# Mutating a helical minibinder against a bacterial sulfotransferase domain

The starting design was a 65-residue minibinder that lay with its second helix across the target, a bacterial sulfotransferase domain-containing protein. All structures and binding effects described here were computed, not measured in a laboratory.

Target sequence: MSYTELPAKRLLINSLPKSGTHLLAKSVEILGYKEHFEDQEIKEVPLFFNYREVKKRIGNQSQSKQEKISIGALTPYYVDLATIRHWLTLIAEKQYILGHIPWTPLLTPILQDLNYQHIFIIRDPRAVIASSIPFVLDTGKMPARHFLEEDFKSMSPSQRLDFILVGGYGAKAGVEIRNFAEVFRSMLAWSQEQNCLFIRFEDLVGEQGGGKSEKQRETMEKICHHLDIPFNETIVSHLGEIYNPSARTFRMGKIDGWKDSIEPADIEKLNTYCQPLCQEAGYEMS

Starting binder: MTYREEIEENAAEDPEFLYHYAKKLYRRAKRGDREAAEALEYALELLKEAGWIGEGQTAEETFKF

Predicted structure:
Amino acid sequence: MSYTELPAKRLLINSLPKSGTHLLAKSVEILGYKEHFEDQEIKEVPLFFNYREVKKRIGNQSQSKQEKISIGALTPYYVDLATIRHWLTLIAEKQYILGHIPWTPLLTPILQDLNYQHIFIIRDPRAVIASSIPFVLDTGKMPARHFLEEDFKSMSPSQRLDFILVGGYGAKAGVEIRNFAEVFRSMLAWSQEQNCLFIRFEDLVGEQGGGKSEKQRETMEKICHHLDIPFNETIVSHLGEIYNPSARTFRMGKIDGWKDSIEPADIEKLNTYCQPLCQEAGYEMS
Amino acid sequence: MTYREEIEENAAEDPEFLYHYAKKLYRRAKRGDREAAEALEYALELLKEAGWIGEGQTAEETFKF
Repeated sequence: MSYTELPAKRLLINSLPKSGTHLLAKSVEILGYKEHFEDQEIKEVPLFFNYREVKKRIGNQSQSKQEKISIGALTPYYVDLATIRHWLTLIAEKQYILGHIPWTPLLTPILQDLNYQHIFIIRDPRAVIASSIPFVLDTGKMPARHFLEEDFKSMSPSQRLDFILVGGYGAKAGVEIRNFAEVFRSMLAWSQEQNCLFIRFEDLVGEQGGGKSEKQRETMEKICHHLDIPFNETIVSHLGEIYNPSARTFRMGKIDGWKDSIEPADIEKLNTYCQPLCQEAGYEMS
Repeated sequence: MTYREEIEENAAEDPEFLYHYAKKLYRRAKRGDREAAEALEYALELLKEAGWIGEGQTAEETFKF
């Protein structure tokens, strides 16, 4: 029976940090979605599926990996299936939650059971890496300091890059961070899931972000199809709202802006490290 | 935890999450929450410093949809 009204969909927006999750959030807000806590917050549900919010909700529970879902990019936090299912159940129709969830075969069955759609946004790994360094450094502008700031202050620019790429122990912070390529590949694996719409930051930014208007239109059309929303001229008239031209391009969004934040001597190192990642993710090296 | 403490925690991690938290503050301020309105001004200053919004950009211009 094909005329049965389908349940209204809920949405997981997934990414690595610094990959343009905000642009995708604006895209789905144009389509009538709201962030799950916008009108009313349910305290037991994390605001975001990131390390901090999840740890706040479940505390010091066992971090055994068995039968759990990893949440977080640099420092994963493991959550049992019943807890994740509970949180996702509490999110309402036409709402979305943002998060950083590496690929796992355990998540898709839960999303299907609960009528969730899943959209993953990826970005050129070089841009992701380059964006991470300035946000760690405190130049006296931010009142709260990044947990790795003190470790970074004792490093040269090249050493900071090496630490991001290879991972390791931050002695001042007292934490271990993961190898970047391992993290990137764990997220890229979502591209193999049929039920996950996989899109690119570079295709969503539009002309003002250094992309192409036709790619932005095509990407929004894919999002509409994925969410069972008719693509129309009203939606097209809002595409210019996705990218904020007033934001500084170095930190937020022009496709090639990352090149200005890396020492010239380190650009070759970054390109060499990322070459296999770019190839796997479909980014041309230039 | 206060609004200010949450703002600072989100700012330290990633301005992207601070942006979404500030949207929450905007909605609460519109409904008359004075503490949210005061905290929103602080969050907007941090977002401007992080380059997420323009120097003259208002909360309304940022969060209308």

On helix 2, binder E16 hydrogen-bonded to the backbone of target T21 and H22, while binder H20 hydrogen-bonded to target E35 and rested against F48 and L98. Farther along, binder K23, K24 and R27 paired with target glutamates. Helices 1 and 3 and the C-terminal tail supplied flanking contacts. Every mutation was made in the binder, and each mutant was compared with its template, the best design up to that point.

## 1. E49Q+Q57S

E49Q+Q57S ranked about level with the template and was not kept. The backbone of binder E49 had hydrogen-bonded to target R248, and binder Q57 had bonded to target N244, whereas both replacements merely grazed the surface. Binder G51 also lost its bond to target R248. A new backbone hydrogen bond from binder A50 to target R251 may have compensated.

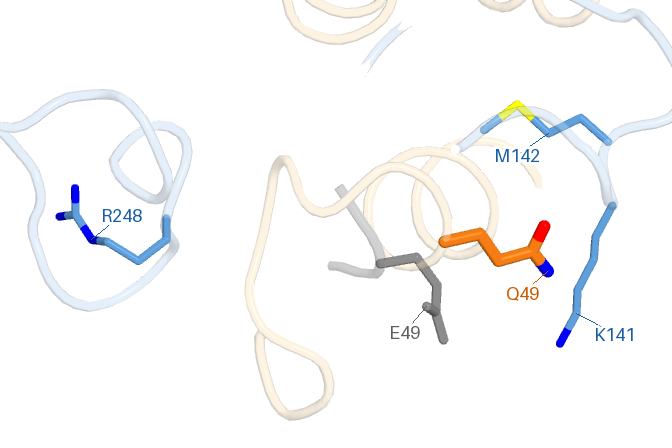
E49Q beside target K141, M142 and R248, with the old side chain gray, the new one orange and target residues blue. Each close-up shows one of several predicted models, with close polar atoms joined by dashes; the text follows the consensus of the predictions, so the two can differ.

## 2. E9A+H20R+W52Y

The mutant E9A+H20R+W52Y was a poorer predicted binder and was discarded. Binder R20 formed a salt bridge with target E35 but left F48. Binder A9 met target R52 through its backbone, and binder residue 52 moved from target H22 to M142 and R248. Binder E16 lost its hydrogen bonds to the target backbone, a plausible cost, although this mutant alone could not show which mutation was responsible.

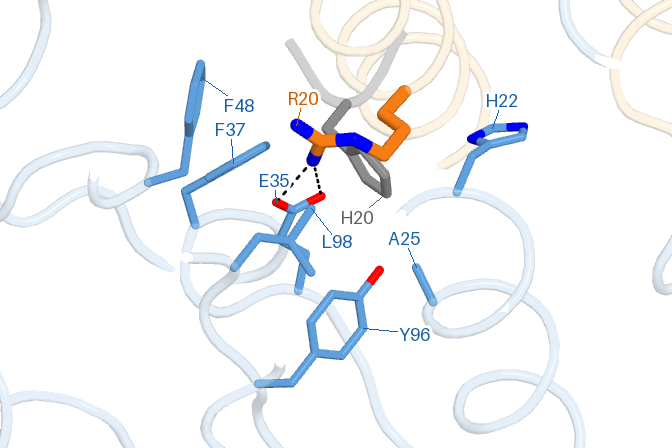
H20R among target H22, E35, F48 and L98.

## 3. D14E+G51V+Q57N

With D14E+G51V+Q57N, predicted binding was far weaker, so the template stood. Binder D14, G51 and Q57 had made polar contacts with target K18, R248 and N244, respectively. The mutant could not be placed reliably, leaving its contacts unknown. Valine may have strained a loop shape that glycine allowed, but that mutation was not tested separately.

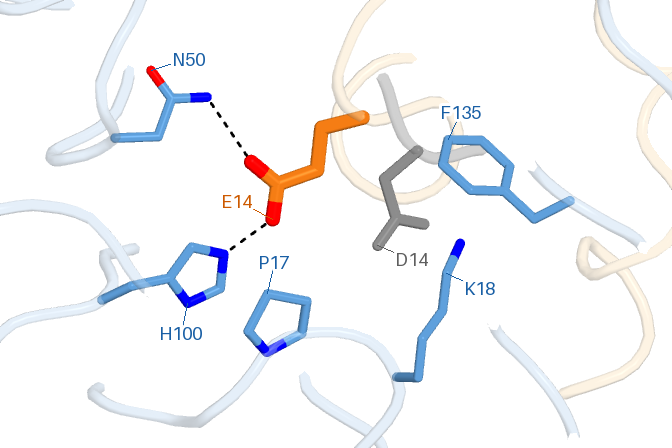
D14E near target K18, N50 and H100.

## 4. H20K

H20K ranked far worse and was rejected. Binder H20 had combined a hydrogen bond to target E35 with packing against target F48 and L98, and with lysine no dependable binding arrangement emerged. A positive charge might seem to suit a glutamate, but a flexible chain probably could not replace the compact ring in this partly hydrophobic site.

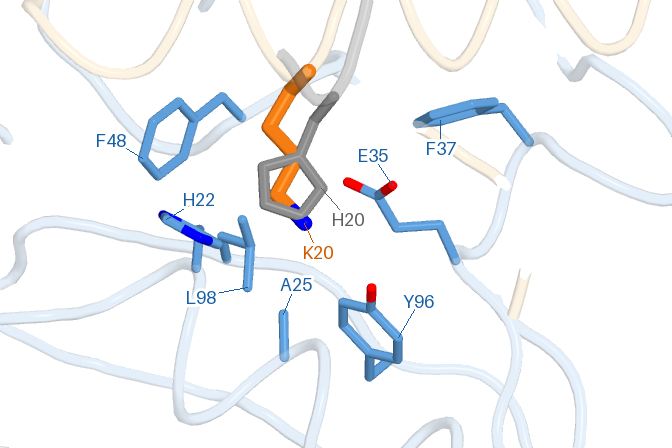
H20K with target E35, F48, Y96 and L98.

## 5. A12G

A12G left predicted binding essentially unchanged and was not adopted. Binder A12 had rested on target A144. Glycine, lacking the methyl group, only brushed that loop, and binder E16 lost its bond to the backbone of target H22. Neither loss appeared to matter much here.

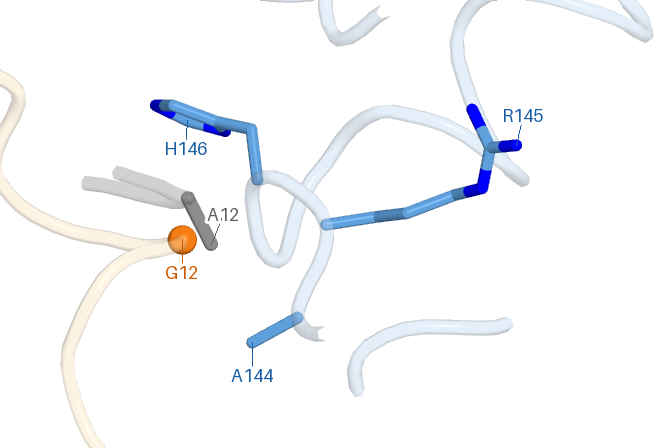
A12G opposite target A144, R145 and H146.

## 6. E8Y+E16N+H20N

E8Y+E16N+H20N was far inferior by the score, and the template was retained. Binder E8 had lain against target P143, while binder E16 and H20 had made central hydrogen bonds. The mutant's position was too uncertain to interpret. Asparagine is shorter than glutamate and lacks histidine's ring, so both central sites may have suffered, though the effects could not be separated.

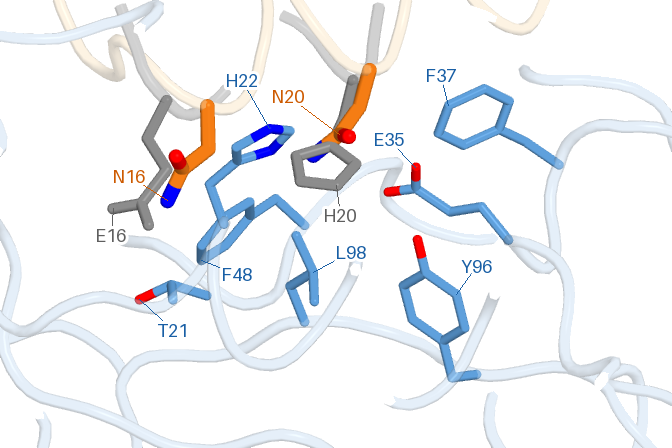
H20N and E16N with target T21, H22, E35 and F48.

## 7. H20R

On its own, H20R was expected to reduce affinity, and it was set aside. Arginine kept the packing against target F48 and L98, formed a salt bridge with E35 and hydrogen-bonded to Y96. However, binder E16 lost its bond to the backbone of target T21, and binder E9 and F17 came away from target R52 and N50. The longer side chain probably made its own contacts at the expense of others, which could also account for mutant 2.

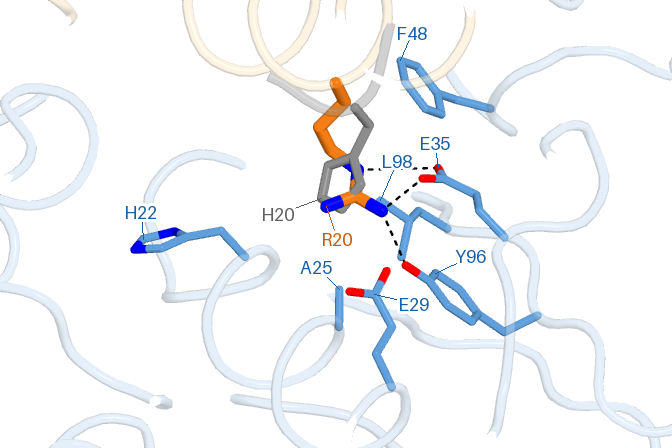
H20R surrounded by target E35, F48, Y96 and L98.

## 8. E6D+D14W+L46R

The ranking hardly moved with E6D+D14W+L46R, and the template stayed. The binder shifted, losing its salt bridges to target K18, R52 and K56, and binder residue 46 left target P143. In exchange, binder W14 lay against target F48 and E53, and helix 2 gained packing. The new contacts may have balanced the lost charge pairs.

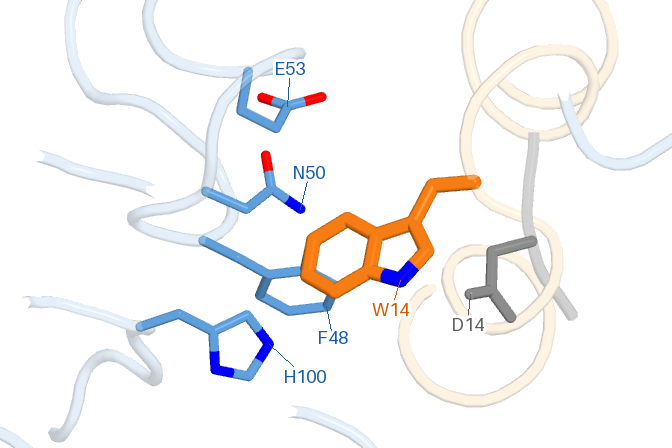
D14W near target F48, N50, E53 and H100, with the old binder superimposed on the new pose.

## 9. P15W+Y19D

P15W+Y19D gave weaker predicted binding and was dropped. Binder W15 retained proline's contact with target F135 and added M142, while binder D19 traded tyrosine's contact with target H22 for a salt bridge to R248. Binder E16 also lost its hold on target H22. Loosening around that histidine may have outweighed the gains.

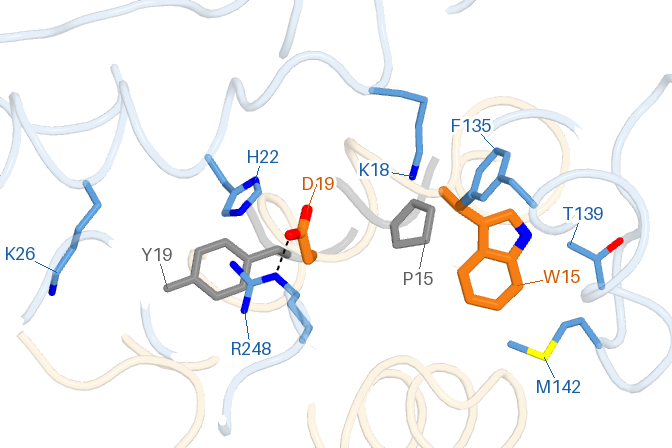
P15W and Y19D with target H22, F135, M142 and R248.

## 10. F17Y

F17Y was a better predicted binder and became the template. The ring still lay against target F48 and N50, though no longer against H100. Elsewhere, binder K23 gained packing with target E35 and a salt bridge to E38, and binder R31 bonded to the backbone of target E38. The local contacts did not explain the benefit of the added hydroxyl, which may have come from a subtle reseating of helix 2.

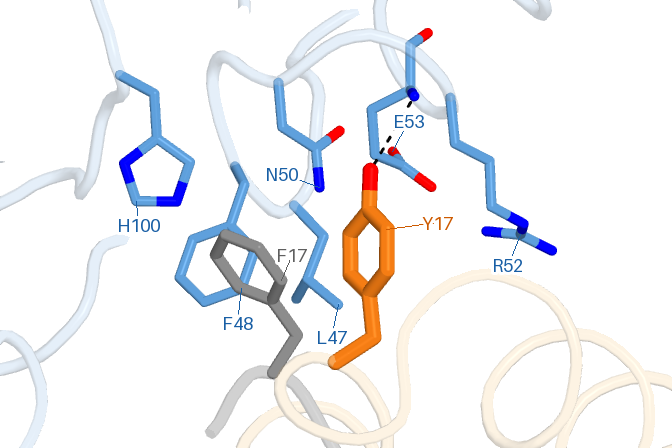
F17Y beside target F48, N50 and H100.

## 11. R27F+F65Y

Adding R27F+F65Y was expected to enhance affinity, and both mutations were carried forward. Binder F27 gave up arginine's salt bridge but still covered target E38, suggesting that this charge pair was dispensable. In the template, binder F65 had touched target E29, I30, H238 and E241. Tyrosine lay against target K26, E29 and I30 and hydrogen-bonded to E241, suiting a patch with both nonpolar and charged groups. Either mutation could have supplied the gain.

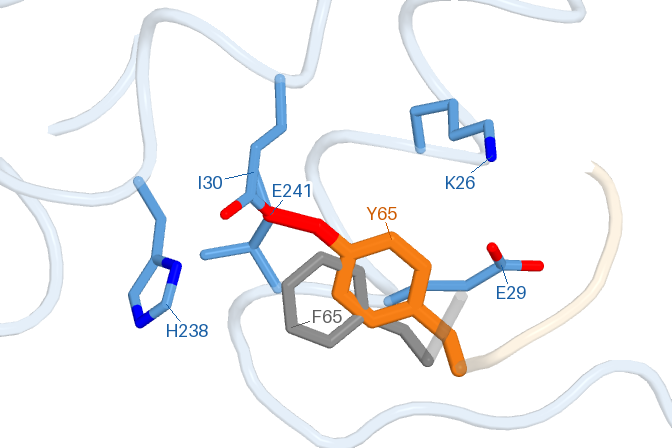
F65Y among target K26, E29, I30, H238 and E241.

## 12. Y19S+K23Y+L46M

Y19S+K23Y+L46M was a much poorer predicted binder and was not retained. Binder K23 had formed salt bridges with target E29, E35 and E38. Neutral tyrosine hydrogen-bonded to target E38 but could not replace them, and the binder shifted. Binder S19 made no lasting contact where tyrosine had made little, and binder M46 kept target P143 but lost M142. Removing the positive charge from an acidic cluster was the likeliest cause, though it was not isolated.

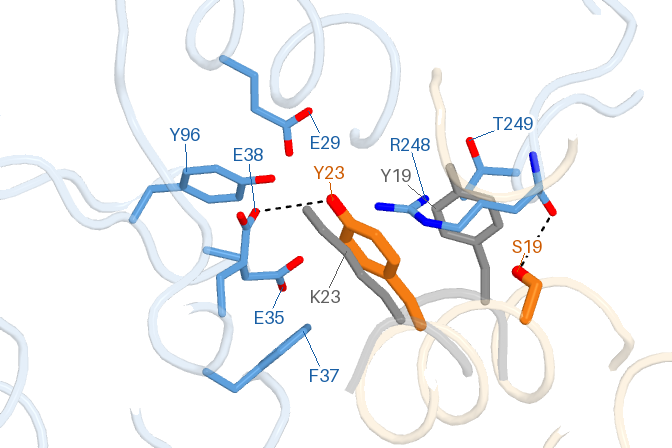
K23Y and Y19S with target E29, E35, F37, E38 and R248.

## 13. P15L+E49R+Y65W

P15L+E49R+Y65W was superior by the score and replaced the template. Binder L15 stayed on target F135, and leucine generally suits a helix better than proline does. Binder R49 kept the backbone bond to target R248, while also lying along K141 and M142 and bonding to the K141 backbone. Binder W65 touched target E29, I30 and H238 but lost the hydrogen bond to E241. No single mutation could be credited.

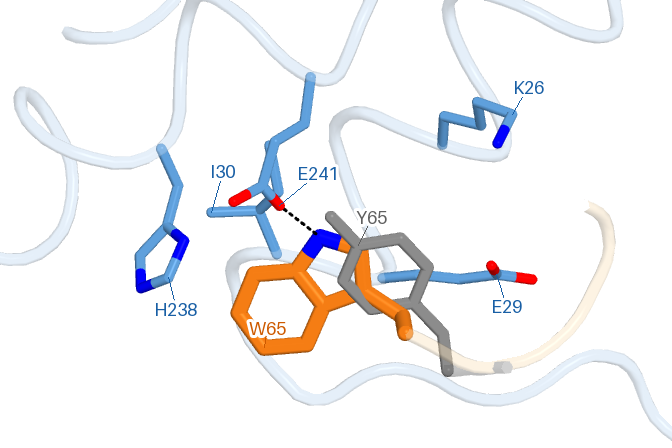
Y65W beside target E29, I30, H238 and E241.

## 14. W65F

After W65F, predicted binding was about the same, so the template kept tryptophan. Binder W65 had rested on target E29, I30 and H238, whereas phenylalanine found no stable contact. This suggested that those tail contacts contributed little, and that the preceding gain may have owed more to P15L or E49R.

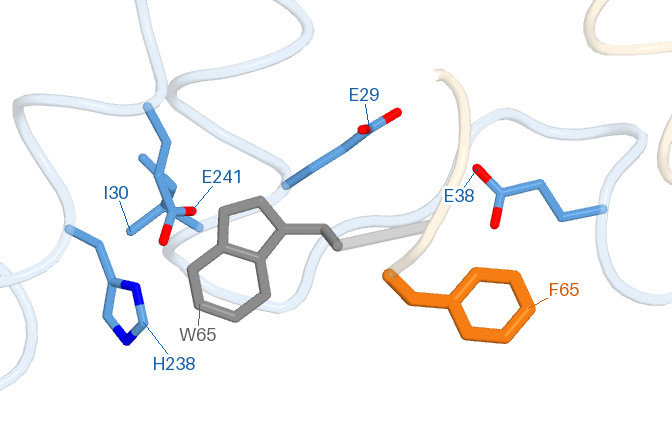
W65F near target E29, I30 and H238.

## The final design and what the target favors

Mutant 13 was the best design overall. It differed from the start by P15L+F17Y+R27F+E49R+F65W and ranked far better. Its interface was modelled with confidence and included a hydrogen bond from binder Y17 to target H100.

Final binder: MTYREEIEENAAEDLEYLYHYAKKLYFRAKRGDREAAEALEYALELLKRAGWIGEGQTAEETFKW

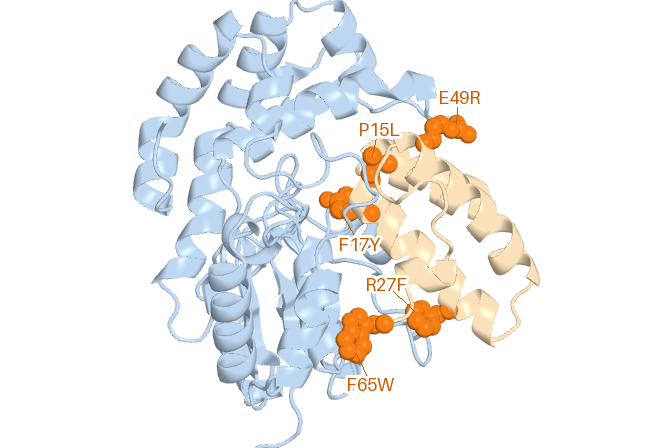
The final complex, with the target pale blue, the binder pale orange and side chains that differ from the start as orange spheres.

The predictions favored an interface carried by binder helix 2. At its center were glutamate at 16 to bond with the backbone of target T21 and H22, tyrosine at 17 against target F48 and N50, and histidine at 20 between target E35 and L98. Lysine at 23 matched the acidic cluster of target E29, E35 and E38, while binder K24, R28 and R31 paired with target E41.

Support for the surrounding binder positions came from combined mutations: leucine at 15 on target F135, phenylalanine at 27 over target F37 and E38, and arginine at 49 along target K141 and M142. Binder position 12 tolerated glycine, and position 65 accepted either tryptophan or phenylalanine.

The predictions most clearly disfavored lysine or arginine at binder position 20. They also disfavored the combinations that replaced binder E16, K23 or G51. New salt bridges were not enough where the central contacts of helix 2 were disturbed.